A nanobody against an ATP-binding protein, one trial at a time

The starting design is a nanobody of 126 residues that meets its target, an ATP-binding protein, with two loops. CDR2 lies against a helical stretch, while CDR3 reaches from there to neighbouring strands. All structures and outcomes here are computed, and none has been measured.

Target sequence: MPVGFAAREEASDHLHLAVVDGGVGLRGSLSLNPRYRGVSTAEALELILVEGASRFDEPGRGGSLKRIREVALRNSGKFYVRSLDGVFFQEDVEWQVGRSFFFPGVQISIRLPKRLFLDGAPGEG

Starting nanobody: QVQLVESGGGLVQAGGSLRLSCAVSGRTSDINLVGWFRQAPGKEREFVAGIRWDGIVTYVADSAKGRFTISRDNAKNSVYLQMDSLKPEDTALYYCAAILLGGLYNRYKPSSYDYWGQGTQVTVSS

The two are predicted to dock like this:
Amino acid sequence: MPVGFAAREEASDHLHLAVVDGGVGLRGSLSLNPRYRGVSTAEALELILVEGASRFDEPGRGGSLKRIREVALRNSGKFYVRSLDGVFFQEDVEWQVGRSFFFPGVQISIRLPKRLFLDGAPGEG
Amino acid sequence: QVQLVESGGGLVQAGGSLRLSCAVSGRTSDINLVGWFRQAPGKEREFVAGIRWDGIVTYVADSAKGRFTISRDNAKNSVYLQMDSLKPEDTALYYCAAILLGGLYNRYKPSSYDYWGQGTQVTVSS
């Protein structure tokens, strides 16, 4: 039976969110869509995180991890995913993907500047 | 070691089509992804399209989406870039390049590509 965990950690000047899932991993979940059967783990991470692919083909469904990565990108944060034998990481505007030591399930770690959450509504007008 | 040889470039009128070929040889089992880049005079090389060596997944840059198609012929170890509805801004030297299995990479970054062809010129006239 797969098990999912979520945790967050707050440091003095940044917020750190981590999510851990002991399930089939991101490639396993993506492979429920027949269009993506046979892809490698690194490829699955790219498809999910950069292209917004999911087990669903319907427009507007899926893509939440891509959205989270984009929030980190816009805020000079860090974004890290490890799943099965794949890893994806992004710092600032650069990302890389590839092979890593096996991790059963999914680990997602996000680090954002705390200032983004402590500022009130910006004085737009 | 992997060798890549481009062909199919040439002069074409705007709105026309060209098909570029990339002949891939050597230790092709080590290949992760083959990509096409282009470089216009005075500009940096930019990603145009890519295909996983297993042929399942393809990528096309936003500037080429809907106009360019990438495909692979497993029997010939060749990768093709079909370019339709060509525009003068597509004029560039086109390169194919390969990323090998095993490393970290970013498909948009030329520095991630381990092997490069010599390039084939595409010129689109008004």

Numbering runs sequentially along each chain, without an antibody scheme. In CDR2, Arg52 forms salt bridges with the target's Glu43 and Glu46, and Val57 and Tyr59 rest on its Leu47. In CDR3, Arg107 pairs with the target's Glu46 and Glu51, Tyr105 makes a backbone hydrogen bond with its Val97, and Asn106 holds its Trp95. Each trial alters the best design so far, the reference. Substituted residues are always the nanobody's, and their contact partners the target's.

The first trial combines Asp54Ser and Lys109Leu. Asp54 in CDR2 sits near Glu43, a like charge, and Lys109 in CDR3 forms a salt bridge with Glu94. The variant is a better predicted binder and becomes the reference. Ser54 has no steady partner, and Leu109 leans on Glu94. Relief of repulsion may contribute, though the two effects cannot be separated.

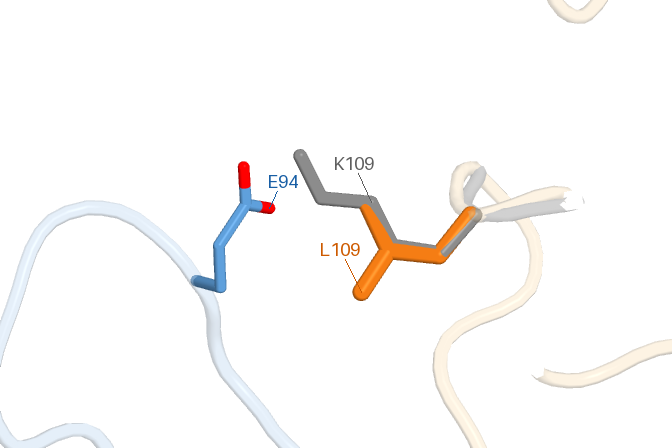
Lys109Leu beside the target's Glu94, with the old side chain gray, the new one orange and target residues blue. Throughout, dashed lines are the polar contacts of just the one model drawn; the text goes by what most predictions agree on, which may be fewer bonds.

Next come Leu104Ile and Leu109Lys, both in CDR3, where the leucines touch Phe89 and Glu94 respectively. Predicted affinity is lower, so the reference stays. Ile104 reaches Phe89, Gln96, Val97 and Gly98, and Lys109 restores the salt bridge. These added contacts do not explain the decline.

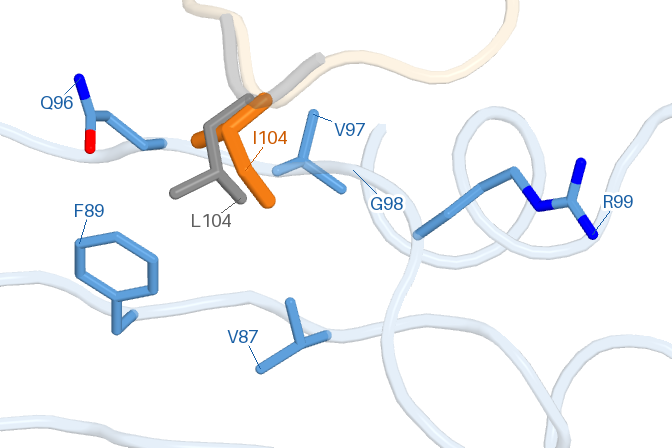
Leu104Ile with the target's Phe89, Gln96, Val97 and Gly98.

The third trial pairs Arg52His with Asn106Trp. Arg52 bridges Glu43 and Glu46, while Asn106 lies against Trp95 and hydrogen bonds to its backbone. This is a far poorer predicted binder, and it is dropped. It cannot be placed reliably on the target. Histidine is shorter and usually neutral, and tryptophan is much bulkier than asparagine, so either could be responsible.

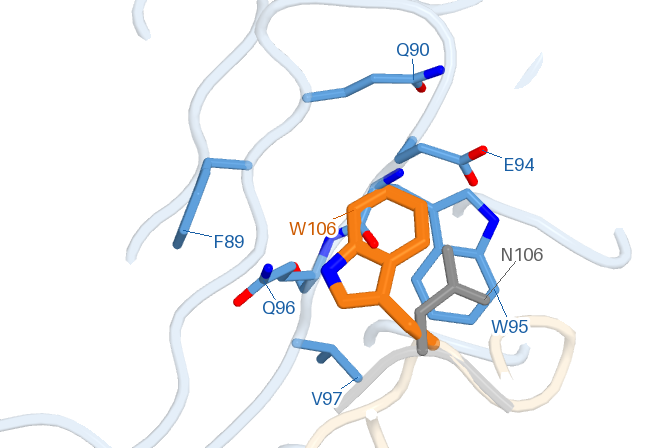
Asn106Trp, laid onto the earlier design's pose, near the target's Glu94, Trp95 and Gln96.

Now consider Arg52Tyr with Tyr59Asn, replacing the same arginine and a CDR2 tyrosine that rests on Glu51. Predicted affinity is much higher, and both substitutions carry forward. Tyr52 lies against Glu43 and hydrogen bonds to Glu46, while Asn59 bonds to Glu51. The nanobody's Ser54 gains a bond to Glu43 and its Ile56 meets Gly38 and Val39, although Tyr105 loses a bond to Glu46 and Arg107 its bridge to Glu51. Neutral hydrogen bond donors can satisfy carboxylates, and the whole loop may now sit better.

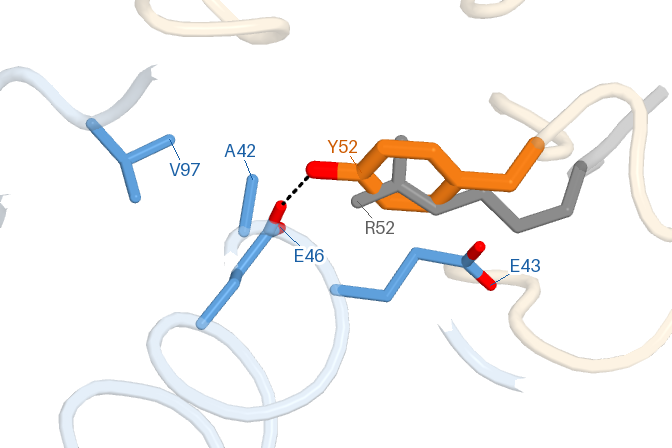
Arg52Tyr beside the target's Glu43 and Glu46.

The fifth trial makes Leu104Phe and Tyr108Arg in CDR3. Leu104 currently touches Phe89 and Gln96, and Tyr108 bonds to Glu51 and rests on Trp95. Predicted affinity is about the same, and the reference stands. Phe104 spreads over Val87, Phe89, Val97 and Gly98, while Arg108 forms a salt bridge with Glu51 but leaves Trp95. Gains and losses may cancel.

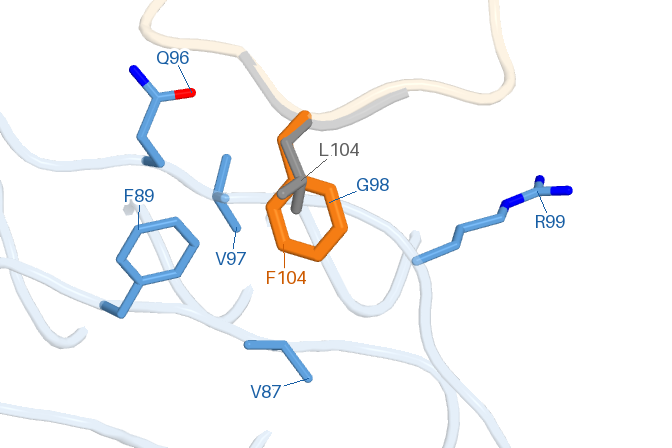
Leu104Phe among the target's Val87, Phe89, Val97 and Gly98.

Then we have Ile56Asp and Asn106Leu. Ile56 in CDR2 covers Gly38 and Val39, and Asn106 holds Trp95. The result is a much poorer predicted binder and is set aside. Its position on the target is uncertain. Aspartate puts a charge at a nonpolar contact, and leucine's side chain cannot hydrogen bond, so both are plausible causes.

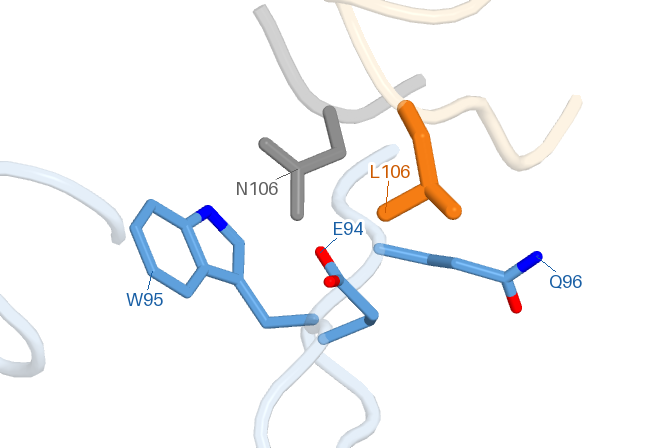
Asn106Leu near the target's Glu94, Trp95 and Gln96.

The seventh trial joins Tyr52Gly to Leu104Phe. Tyr52 engages Glu43 and Glu46, and Leu104 touches Phe89 and Gln96. Predicted affinity is essentially unchanged, and neither is kept. Gly52 only grazes Glu43, while Phe104 again spreads across the strands. The tyrosine may be dispensable, or the phenylalanine may compensate for it.

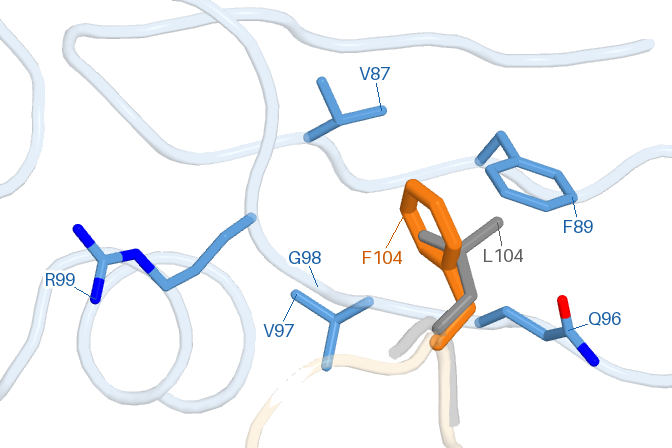
Leu104Phe with the target's Val87, Phe89, Gln96, Val97 and Gly98.

Tyr52Arg and Asn106Thr follow, replacing the contacts with Glu43 and Glu46 and the bond to Trp95's backbone. Predicted affinity is far lower, leaving the reference in place. No dependable binding arrangement emerges. Earlier designs accommodate Arg52, so suspicion falls on threonine, which is polar but has less reach than asparagine.

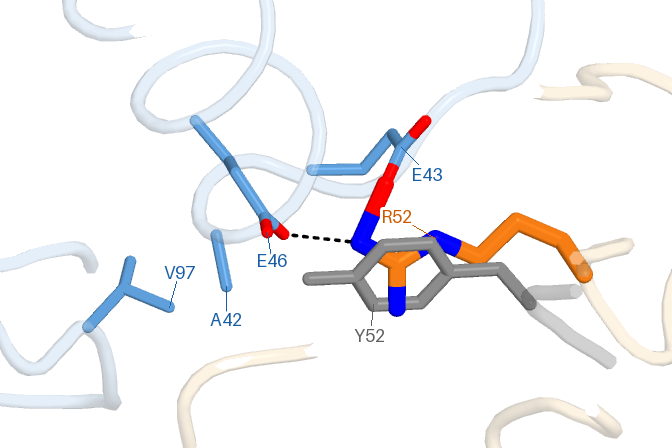
Tyr52Arg near the target's Glu43 and Glu46.

In the ninth trial, Asn59His accompanies Tyr108Arg. Both outgoing residues hydrogen bond to Glu51, and Tyr108 also touches Trp95. This is a better predicted binder, and it takes over as the reference. His59 bonds to Glu46 and lies against Glu51, while Arg108 has no steady partner. The nanobody's Arg107 regains its bridge to Glu51 and its Asn106 adds a bond to Glu94, though Ser54 releases Glu43. The benefit may come from this rearranged polar network.

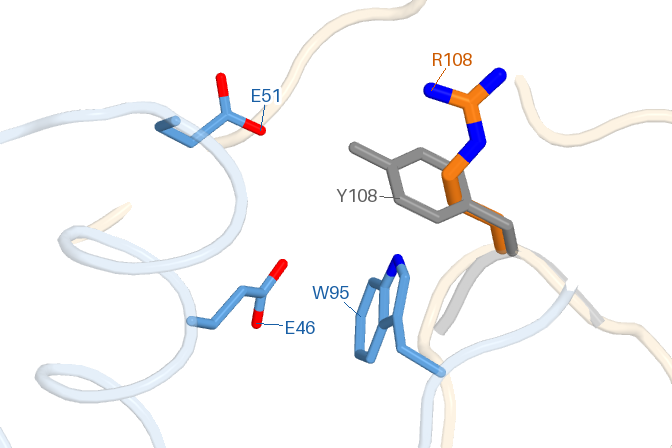
Tyr108Arg with the target's Glu46, Glu51 and Trp95.

Next are Val57His in CDR2 and Leu101Gly in CDR3. Val57 rests on Leu47, and Leu101 just brushes Arg99. Predicted affinity is lower, and the pair is discarded. His57 touches Glu43, Glu46 and Leu47, but the nanobody's His59 loses Glu51, and Gly101 has no regular contact. The larger ring may crowd its neighbour, or glycine may loosen CDR3.

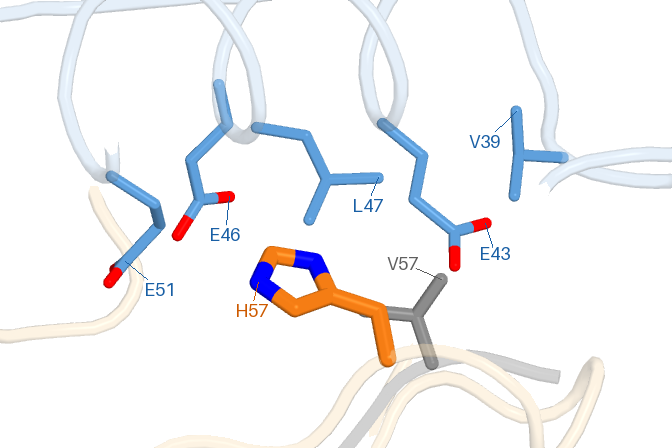
Val57His beside the target's Glu43, Glu46 and Leu47.

The eleventh trial makes Asn106Gly and Arg107Lys. Asn106 bonds to Glu94 and Trp95, and Arg107 bridges Glu46 and Glu51. The variant is a far poorer predicted binder and goes no further. Gly106 merely skims Trp95 and Gln96, and Lys107 pairs only with Glu46. Glycine has no side chain to bond with, and lysine lacks arginine's broad charged head, so both anchors probably weaken.

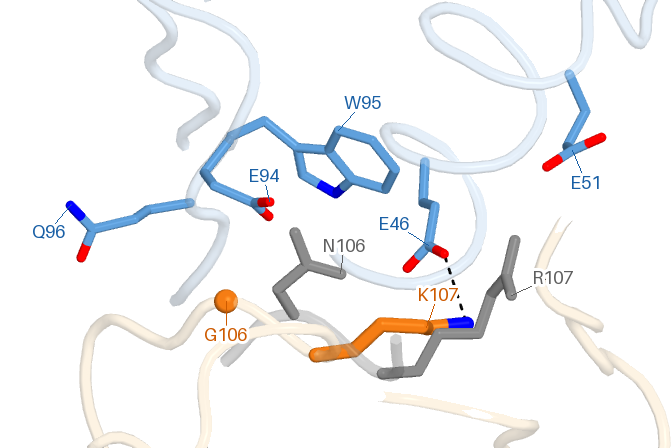
Arg107Lys and Asn106Gly with the target's Glu46, Glu51, Glu94 and Trp95.

Now take Ile56Tyr with Asn106Ile, where the old residues touch Gly38 and Val39, and Glu94 and Trp95, respectively. Predicted affinity is much lower, so the reference holds. Tyr56 keeps Val39 and bonds to Arg35's backbone, but Ile106 touches only Gln96. Losing asparagine's hydrogen bonds is a likely cause, consistent with every replacement at 106.

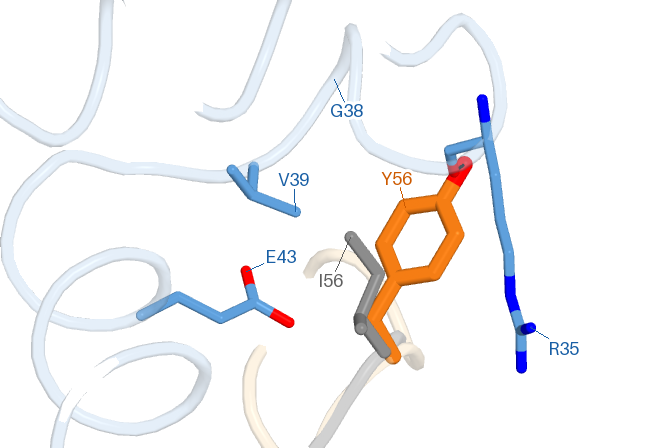
Ile56Tyr, with the old binder laid onto the new pose, near the target's Arg35, Gly38 and Val39.

The thirteenth trial combines Tyr52Ser and Arg107Trp. Both outgoing residues engage Glu46, with Tyr52 also touching Glu43 and Arg107 bridging to Glu51. This is a much poorer predicted binder and is not retained. Ser52 bonds to Glu43 and Trp107 to Glu46, but both salt bridges disappear. Since an earlier variant tolerates glycine at 52, losing the arginine is the likelier explanation.

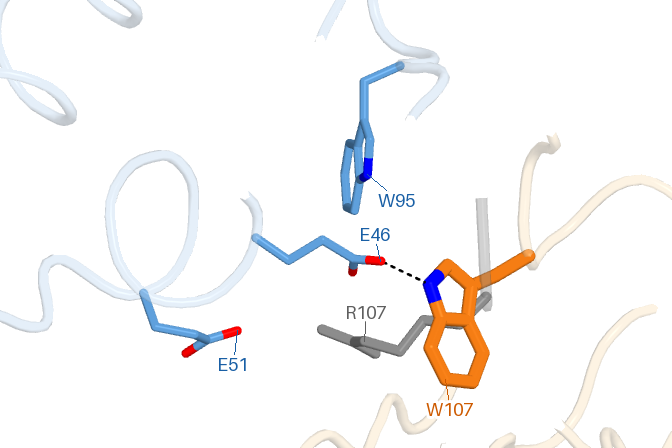
Arg107Trp beside the target's Glu46, Glu51 and Trp95.

Gly102Leu and Tyr105Phe come next, in CDR3. Gly102 has no steady partner, while Tyr105 lies against Val97 and shares a backbone hydrogen bond with it. Predicted affinity is far lower, and the reference is unchanged. Leu102 reaches Arg99, and Phe105 keeps the backbone bond and adds Gly98. The contacts offer no explanation, though the loop may need glycine's flexibility or tyrosine's hydroxyl.

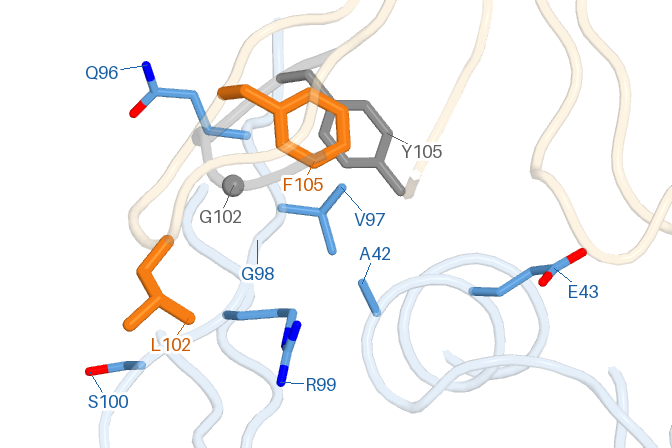
Tyr105Phe and Gly102Leu near the target's Val97, Gly98 and Arg99.

Then come Leu100Arg and Asp114Asn, at CDR3 positions with no lasting target contact. Predicted affinity stays about level, and neither is adopted. The new residues also remain clear of the target, which probably explains the indifference.

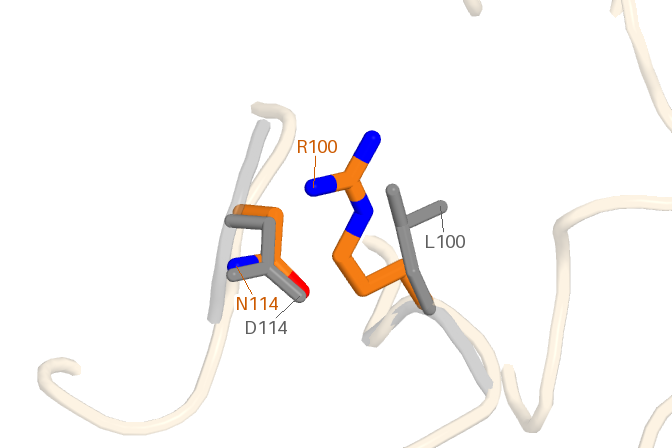
Leu100Arg and Asp114Asn, with no target residue close enough to be drawn.

The best design overall is therefore the ninth trial's, a far better predicted binder than the start, with a confidently modelled interface. It carries Arg52Tyr, Asp54Ser, Tyr59His, Tyr108Arg and Lys109Leu.

Final nanobody: QVQLVESGGGLVQAGGSLRLSCAVSGRTSDINLVGWFRQAPGKEREFVAGIYWSGIVTHVADSAKGRFTISRDNAKNSVYLQMDSLKPEDTALYYCAAILLGGLYNRRLPSSYDYWGQGTQVTVSS

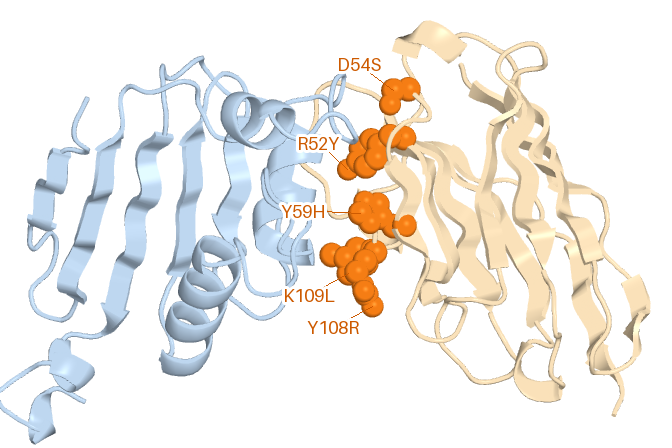
The final complex, with the target pale blue, the nanobody pale orange and side chains that differ from the start as orange spheres.

So what does this target want? Because substitutions came in pairs, the lessons for single positions are inferences. The predictions favor a CDR3 with Asn106 bonding to the target's Glu94 and Trp95, Arg107 spanning its Glu46 and Glu51, and Tyr105 paired with its Val97 backbone. They favor keeping Gly102, with leucine or phenylalanine at 104 against the target's Phe89 and leucine at 109 against its Glu94. In CDR2, they favor hydrogen bond donors such as Tyr52 and His59 facing the target's glutamates, a neutral residue at 54, and nonpolar Ile56 and Val57 on its Val39 and Leu47. They weigh against acidic residues at 54 or 56, against replacing Asn106 or Arg107, and against assuming that more contacts mean higher predicted affinity.